Scientist: The starting design is a 71-residue minibinder against dihydroneopterin aldolase from Alphaproteobacteria.

Target: MNQQTPDSRPDFSSSTRGLRHVFVNRLAVEASIGIHPHEREIKQTIWLTIDAGVLEDSATPEAIGDVVCYENMSKIAVAMASDGHIDLVETLAERIADRLMQDPRLIQIRVQIEKPQAIEQAASVGIAISRLRG

Binder: GALTEEEKEQAFKLGIKALRQTIKEMPTQRARKAVHSFLYKLDDLLEDPNATAGQVALLFLKFRKKIAALQ

Folding the sequences together gives this model.
Amino acid sequence: MNQQTPDSRPDFSSSTRGLRHVFVNRLAVEASIGIHPHEREIKQTIWLTIDAGVLEDSATPEAIGDVVCYENMSKIAVAMASDGHIDLVETLAERIADRLMQDPRLIQIRVQIEKPQAIEQAASVGIAISRLRG
Amino acid sequence: GALTEEEKEQAFKLGIKALRQTIKEMPTQRARKAVHSFLYKLDDLLEDPNATAGQVALLFLKFRKKIAALQ
Repeated sequence: MNQQTPDSRPDFSSSTRGLRHVFVNRLAVEASIGIHPHEREIKQTIWLTIDAGVLEDSATPEAIGDVVCYENMSKIAVAMASDGHIDLVETLAERIADRLMQDPRLIQIRVQIEKPQAIEQAASVGIAISRLRG
Repeated sequence: GALTEEEKEQAFKLGIKALRQTIKEMPTQRARKAVHSFLYKLDDLLEDPNATAGQVALLFLKFRKKIAALQ
């Protein structure tokens, strides 16, 4: 039986749990995204922000190839954002989270997608999702 | 009177052309926001069964004034 008290999720970094915070802020991608007719004809800029809580490797420092890195996260996110037309930003966020969480060292993730061009009076609008392993 | 489907298609095509030209000529974030804002309004207007040619013309005029002010 799962009883849930107030949310006590760890921050993206935690020395007690051996978590390191790896992040990408406002990665700009030209994407074909949205449900409005013009959005299928013209790409728009979106901003991808990813925050990941990643298990620190307890091995020696020479095991650098085993660490989750922001460059690889960025490449994956860009590839997914650029793959055809996507109707909803929520769908893209969930796909990015699913793909990155395939690495078992990634314990928690927050994916935020902003549309900085969608509403003239706003700097941006968008959504964010969060996932915890388990 | 109300726009025909053919007139709506022409207005949409003109809107897309205006967006592409504006982005090509003014690659600033402010211009991109103005163009996208215009296209959202155009999409909404063209879904209105009572939309008129005058309303479309006014929307294009407002857009052209907005872009001119950004130069």

How does it sit?

Colleague: Every structure and binding effect here is computed, not measured. The binder's first helix lies against target Pro37, His38, Glu41 and Ile42. Its second spans that region and the target loop from Gln117 to Ala122, while its third reaches target Glu120.

Scientist: Binder Tyr40 packs against target His36, His38, Glu39 and Ala118, and hydrogen-bonds to Glu39. Would Y40W tighten or loosen the grip?

Colleague: Loosen it, the predictions say. No reliable pose emerges, so I can only suggest that the larger ring fits poorly.

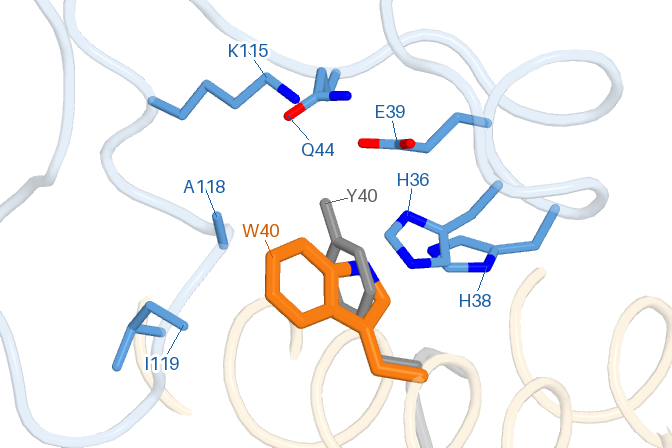
Y40W near target His36, His38, Glu39 and Ala118, with the old side chain gray, the new one orange and target residues blue. Throughout, dashed lines are the polar contacts of just the one model drawn; the text counts only contacts that most of the models share.

Scientist: Binder Ile16 rests against target His38, Glu41 and Ile42. Say whether I16K raises binding.

Colleague: It doesn't; predicted binding is flat. Lysine forms a salt bridge with Glu41 and still touches Ile42, but leaves His38. Binder Arg20 and Gln29 also lose contacts, perhaps offsetting the gain.

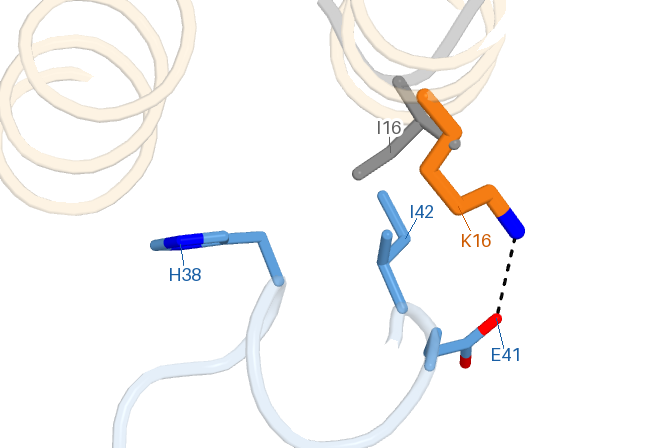
I16K with target His38, Glu41 and Ile42.

Scientist: Binder Arg20 makes a salt bridge with target Glu41, hydrogen-bonds to its backbone and touches Ile42. Does predicted binding get worse or better with R20Y?

Colleague: Much better, by prediction, so this becomes the incumbent. Tyrosine keeps only the Ile42 contact, and elsewhere binder Arg32 loses its salt bridge with target Glu30. A ring may suit that hydrophobic neighbor, but the contacts don't explain so large a gain.

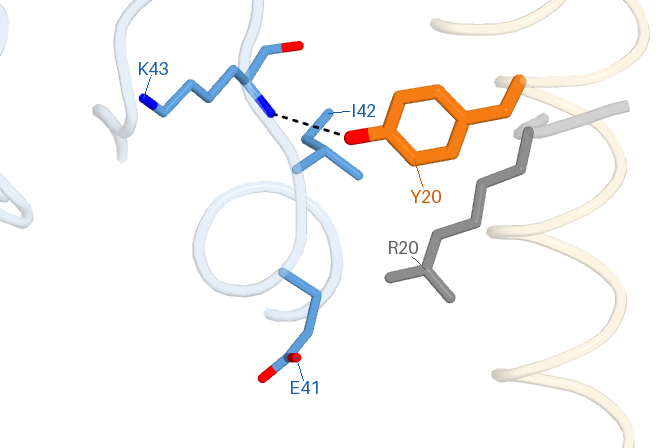
R20Y with target Glu41, Ile42 and Lys43.

Scientist: Binder Leu19 also leans on target Ile42. Would L19M strengthen or weaken the hold?

Colleague: Probably neither, in the predictions. Methionine covers the same residue, and binder Tyr20 gains a hydrogen bond to the target Glu41 backbone. Either hydrophobic side chain seems adequate.

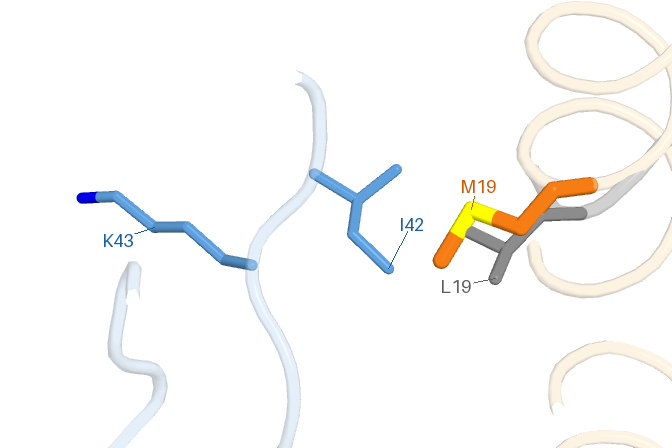
L19M beside target Ile42 and Lys43.

Scientist: Binder Arg32 now just packs against target Gln117. Does R32M raise binding?

Colleague: No, computed binding stays about level. Methionine only grazes Gln117, suggesting that this packing contributes little.

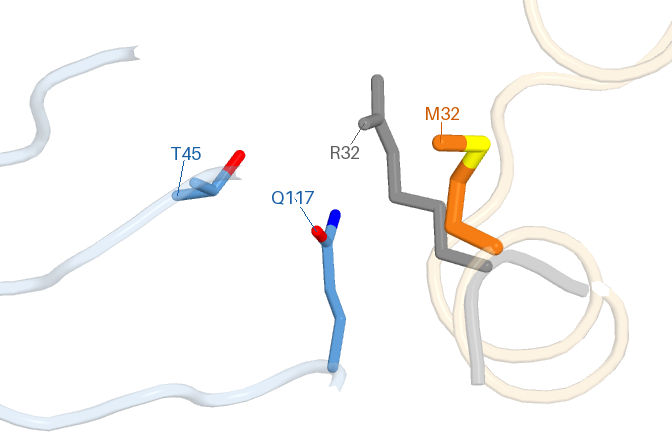
R32M with target Thr45 and Gln117.

Scientist: Binder Tyr40 still contacts target His36, His38, Glu39 and Ala118. Is modelled binding worse or better with Y40E?

Colleague: Worse, most likely. Glutamate touches and hydrogen-bonds to target His36 but loses the other partners. An acid is presumably also unwelcome near Glu39.

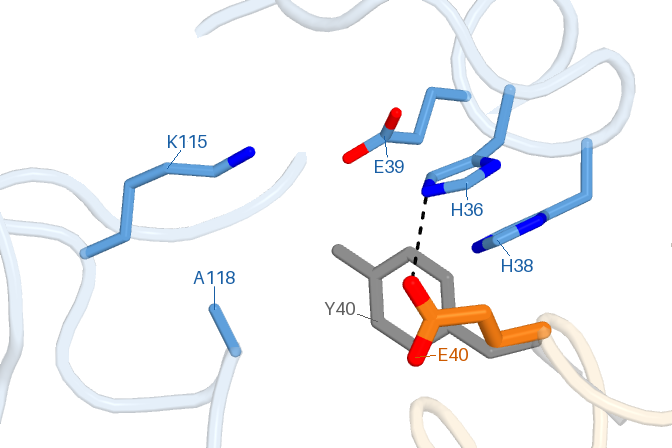
Y40E among target His36, His38, Glu39 and Ala118.

Scientist: Would Y40A, replacing that same ring, tighten or loosen the grip?

Colleague: It is expected to loosen it. Alanine merely brushes target His38. It introduces no charge, so the missing packing and hydrogen bond are the likely cost.

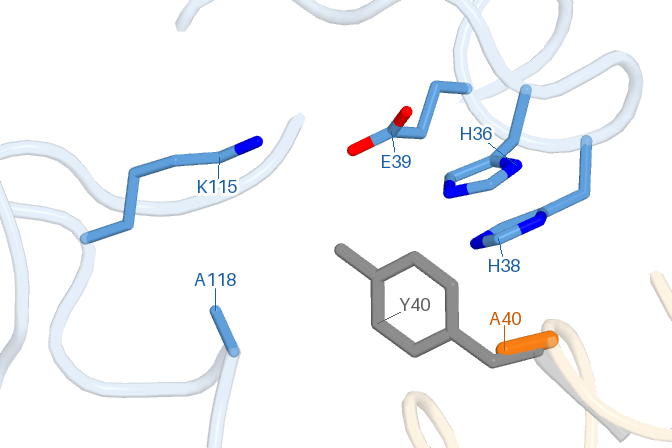
Y40A near target His36, His38, Glu39 and Ala118.

Scientist: Say whether Y40W at that site raises binding now that the binder carries Tyr20.

Colleague: It doesn't; it lowers predicted binding sharply. Tryptophan packs against target His36, His38 and Ala118 and hydrogen-bonds to His38, but loses Glu39. Aromatic bulk apparently can't replace tyrosine's shape and hydroxyl.

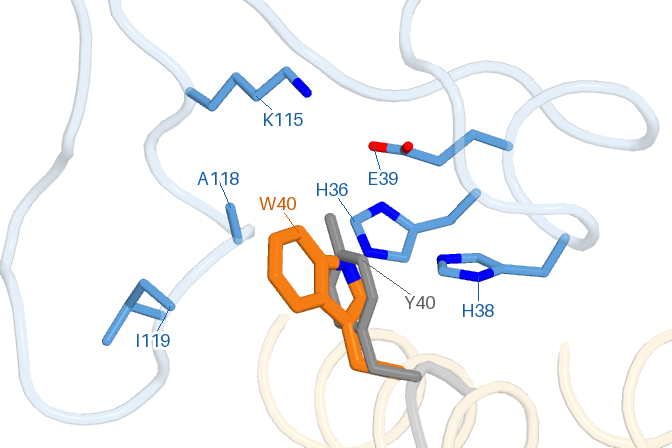
Y40W with target His36, His38, Glu39, Ala118 and Ile119.

Scientist: Binder Leu39 lies against target His38. Is the L39V variant predicted to bind worse or better?

Colleague: Much worse, most likely, with no dependable pose. Valine branches close to the backbone and is less comfortable in helices, which may matter here.

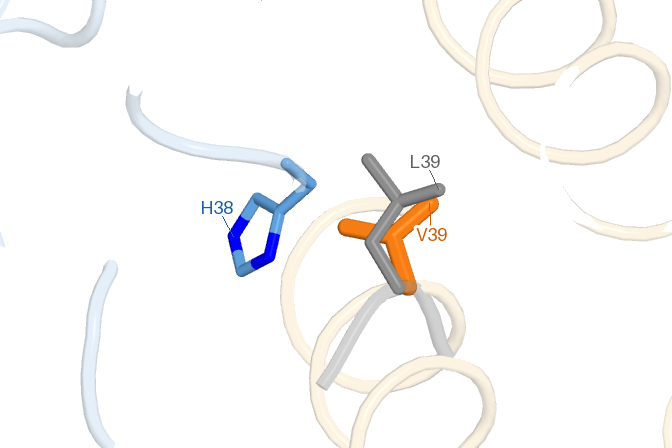
L39V beside target His38.

Scientist: Would L39R, at that same His38 contact, firm up or slacken the grip?

Colleague: Slacken it greatly, in the predictions. Again the placement is uncertain, though a long, charged side chain might crowd the histidine.

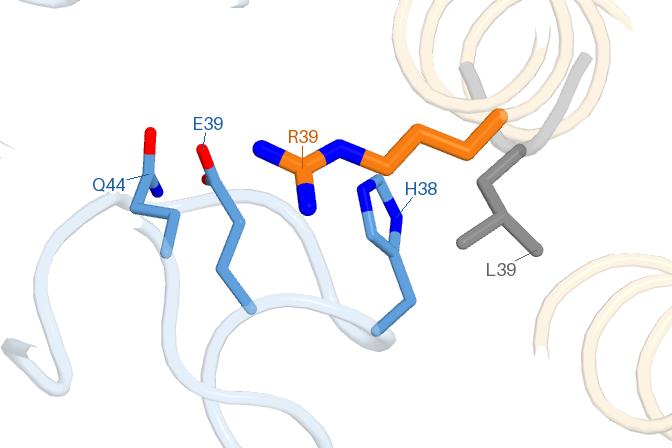
L39R with target His38, Glu39 and Gln44.

Scientist: Binder Asp43 touches target Pro37 and His38, hydrogen-bonding to both the backbone and side chain of His38. Does D43Q raise binding?

Colleague: No, computed binding falls steeply, and no convincing pose remains. Glutamine is longer and neutral, so it probably can't reproduce those paired bonds.

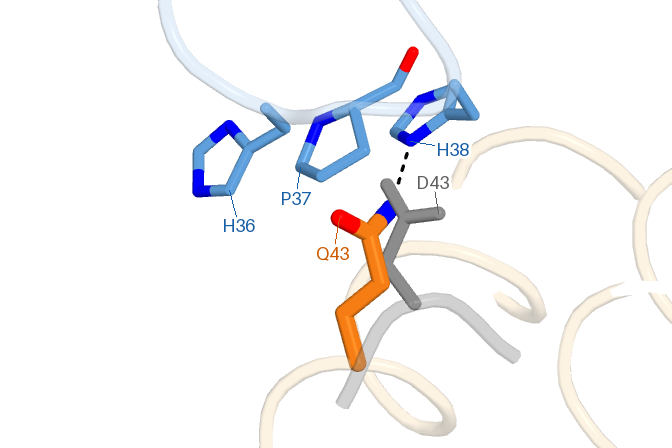
D43Q near target His36, Pro37 and His38.

Scientist: Returning to binder Leu39 against target His38, is predicted binding worse or better with L39G?

Colleague: Better, most likely, and the new incumbent carries it along with Tyr20. Glycine hardly touches His38, but binder His36 now hydrogen-bonds to that residue. Binder Arg32 regains its salt bridge with target Glu30, and binder Lys33 bonds to the target Glu120 backbone. Removing the side chain may let the helix settle, something even valine could obstruct.

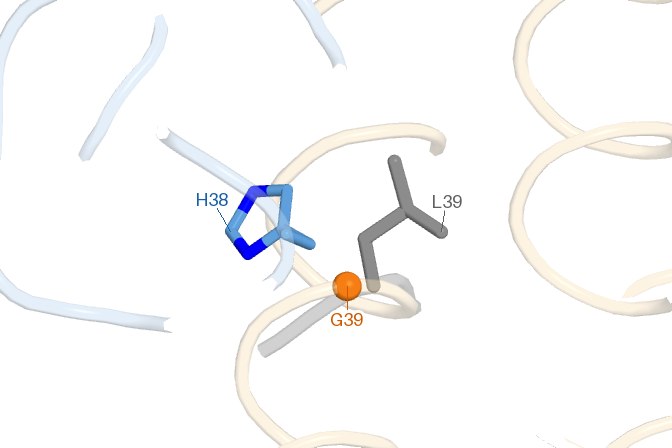
L39G beside target His38.

Scientist: Binder Asp43 keeps its His38 bonds and now touches target His36 as well as Pro37. Would D43H tighten or loosen the grip?

Colleague: Loosen it considerably, by prediction. Histidine retains only Pro37, and binder Phe12, Ile16 and Leu19 each lose a contact. The aspartate may help position the whole binder.

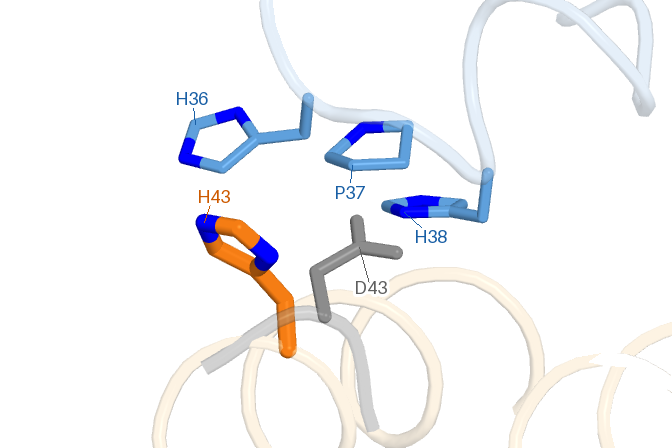
D43H with target His36, Pro37 and His38.

Scientist: Binder Tyr40 has its usual partners, including target Glu39. Say whether Y40W raises binding with Gly39 next door in the binder.

Colleague: It doesn't; predicted binding drops. Tryptophan reaches only target His36 and His38, losing Glu39 and Ala118. Room next door apparently doesn't make it fit.

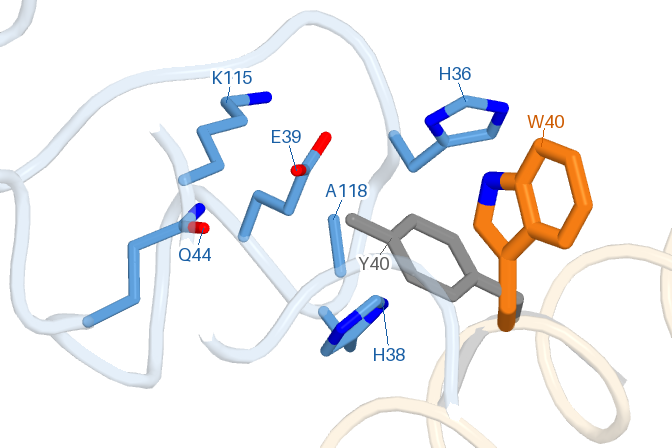
Y40W among target His36, His38, Glu39 and Ala118.

Scientist: Binder Arg32 pairs with target Glu30 and rests on Gln117. Is computed binding worse or better with the R32H variant?

Colleague: Most likely neither. Histidine keeps the Gln117 packing without the salt bridge, which therefore seems dispensable.

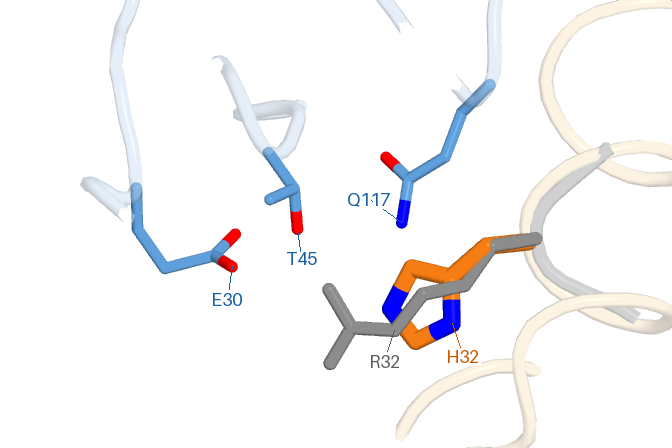
R32H with target Glu30, Thr45 and Gln117.

Scientist: R32E reverses the charge facing target Glu30. Would that strengthen or weaken the hold?

Colleague: Neither is expected. Glutamate sits near Glu30's like charge, but hydrogen-bonds to target Thr45 and Gln117 and still packs against the latter. Those bonds may offset the repulsion, or the position may simply matter little.

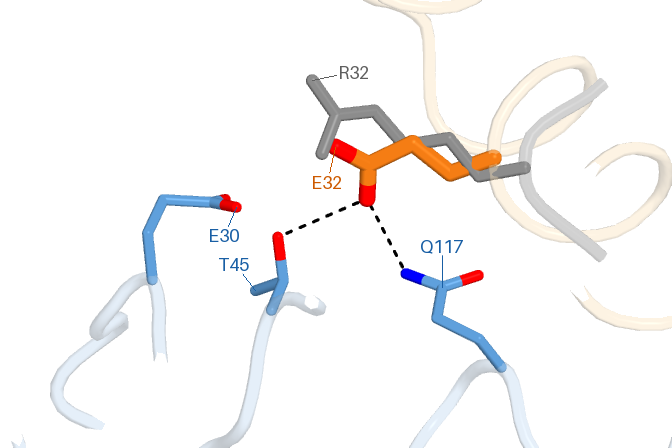
R32E near target Glu30, Thr45 and Gln117.

Scientist: Binder Lys66 forms a salt bridge with target Glu120. Does K66R raise binding?

Colleague: No, modelled binding is essentially unchanged. Arginine makes the same bridge, so either positive side chain seems to serve.

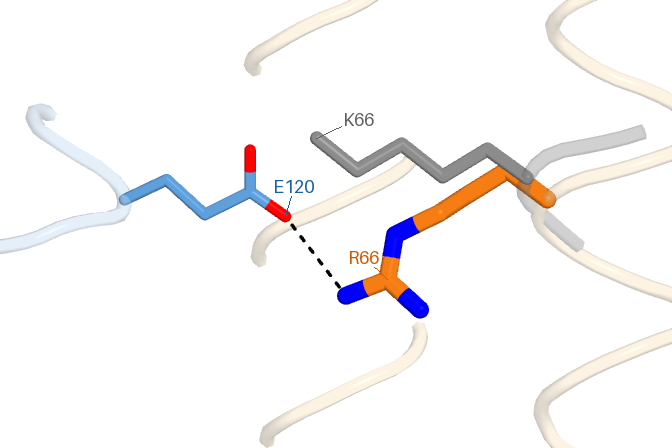
K66R beside target Glu120.

Scientist: Binder Gln29 hydrogen-bonds to target Gln117. Is binding expected to get worse or better with Q29F?

Colleague: Probably neither. Phenylalanine trades that bond for packing against target Thr45, Trp47, Pro116 and Gln117. Binder Arg32 and Lys33 gain bonds to the target backbone, while Arg32 leaves Gln117. The contacts don't explain why the broader coverage brings no gain.

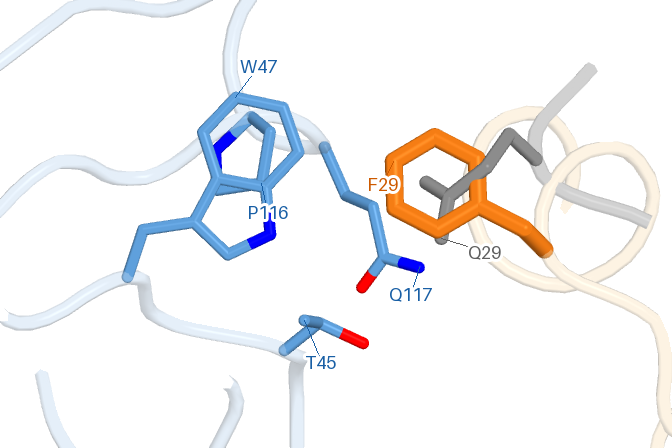
Q29F with target Thr45, Trp47, Pro116 and Gln117.

Scientist: Binder His36 hydrogen-bonds to target His38 and packs against Ile42, Gln44 and Gln117. Would H36D tighten or loosen the grip?

Colleague: Loosen it greatly, the predictions say. Aspartate only skims His38, Gln44 and Gln117, and a new bond from binder Arg32 to the target Lys43 backbone doesn't compensate. The ring probably fills a space that a short acid cannot.

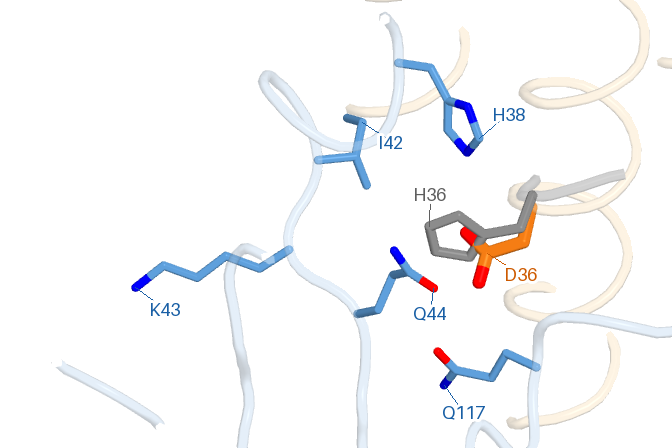
H36D among target His38, Ile42, Gln44 and Gln117.

Scientist: Which design comes out best overall?

Colleague: The one with R20Y+L39G. It is predicted to bind far better than the start, and its interface is modelled with confidence.

Final binder: GALTEEEKEQAFKLGIKALYQTIKEMPTQRARKAVHSFGYKLDDLLEDPNATAGQVALLFLKFRKKIAALQ

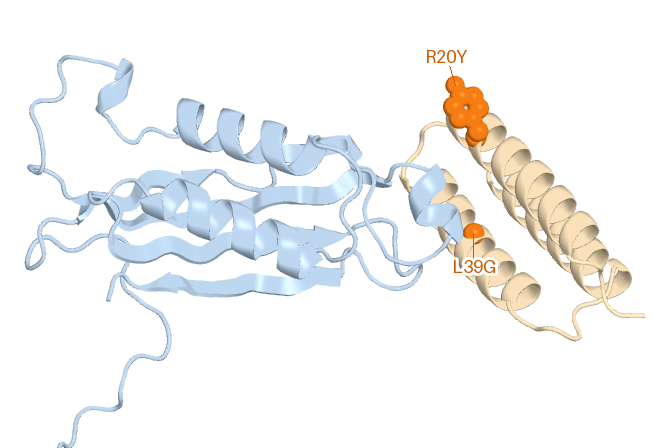
The final complex, with the target pale blue, the binder pale orange and side chains that differ from the start as orange spheres.

Scientist: So what does this target want from a binder?

Colleague: The predictions favor a close fit around target His38, carried by the binder's second helix. That means histidine at 36, tyrosine at 40 reaching target Glu39, and aspartate at 43 bonding to His38. At binder position 39 they favor glycine over leucine, and at 20, tyrosine over arginine beside target Ile42.

Other binder positions are more forgiving: 16 accepts isoleucine or lysine, 19 leucine or methionine, 29 glutamine or phenylalanine, 32 either charge or none, and 66 lysine or arginine. Binder Phe12 and Lys33 also make contacts, but their importance is untested.

The predictions argue against aspartate at 36, valine or arginine at 39, tryptophan, glutamate or alanine at 40, and glutamine or histidine at 43. They favor preserving the fit around His38 over simply adding salt bridges or contacts at the edges.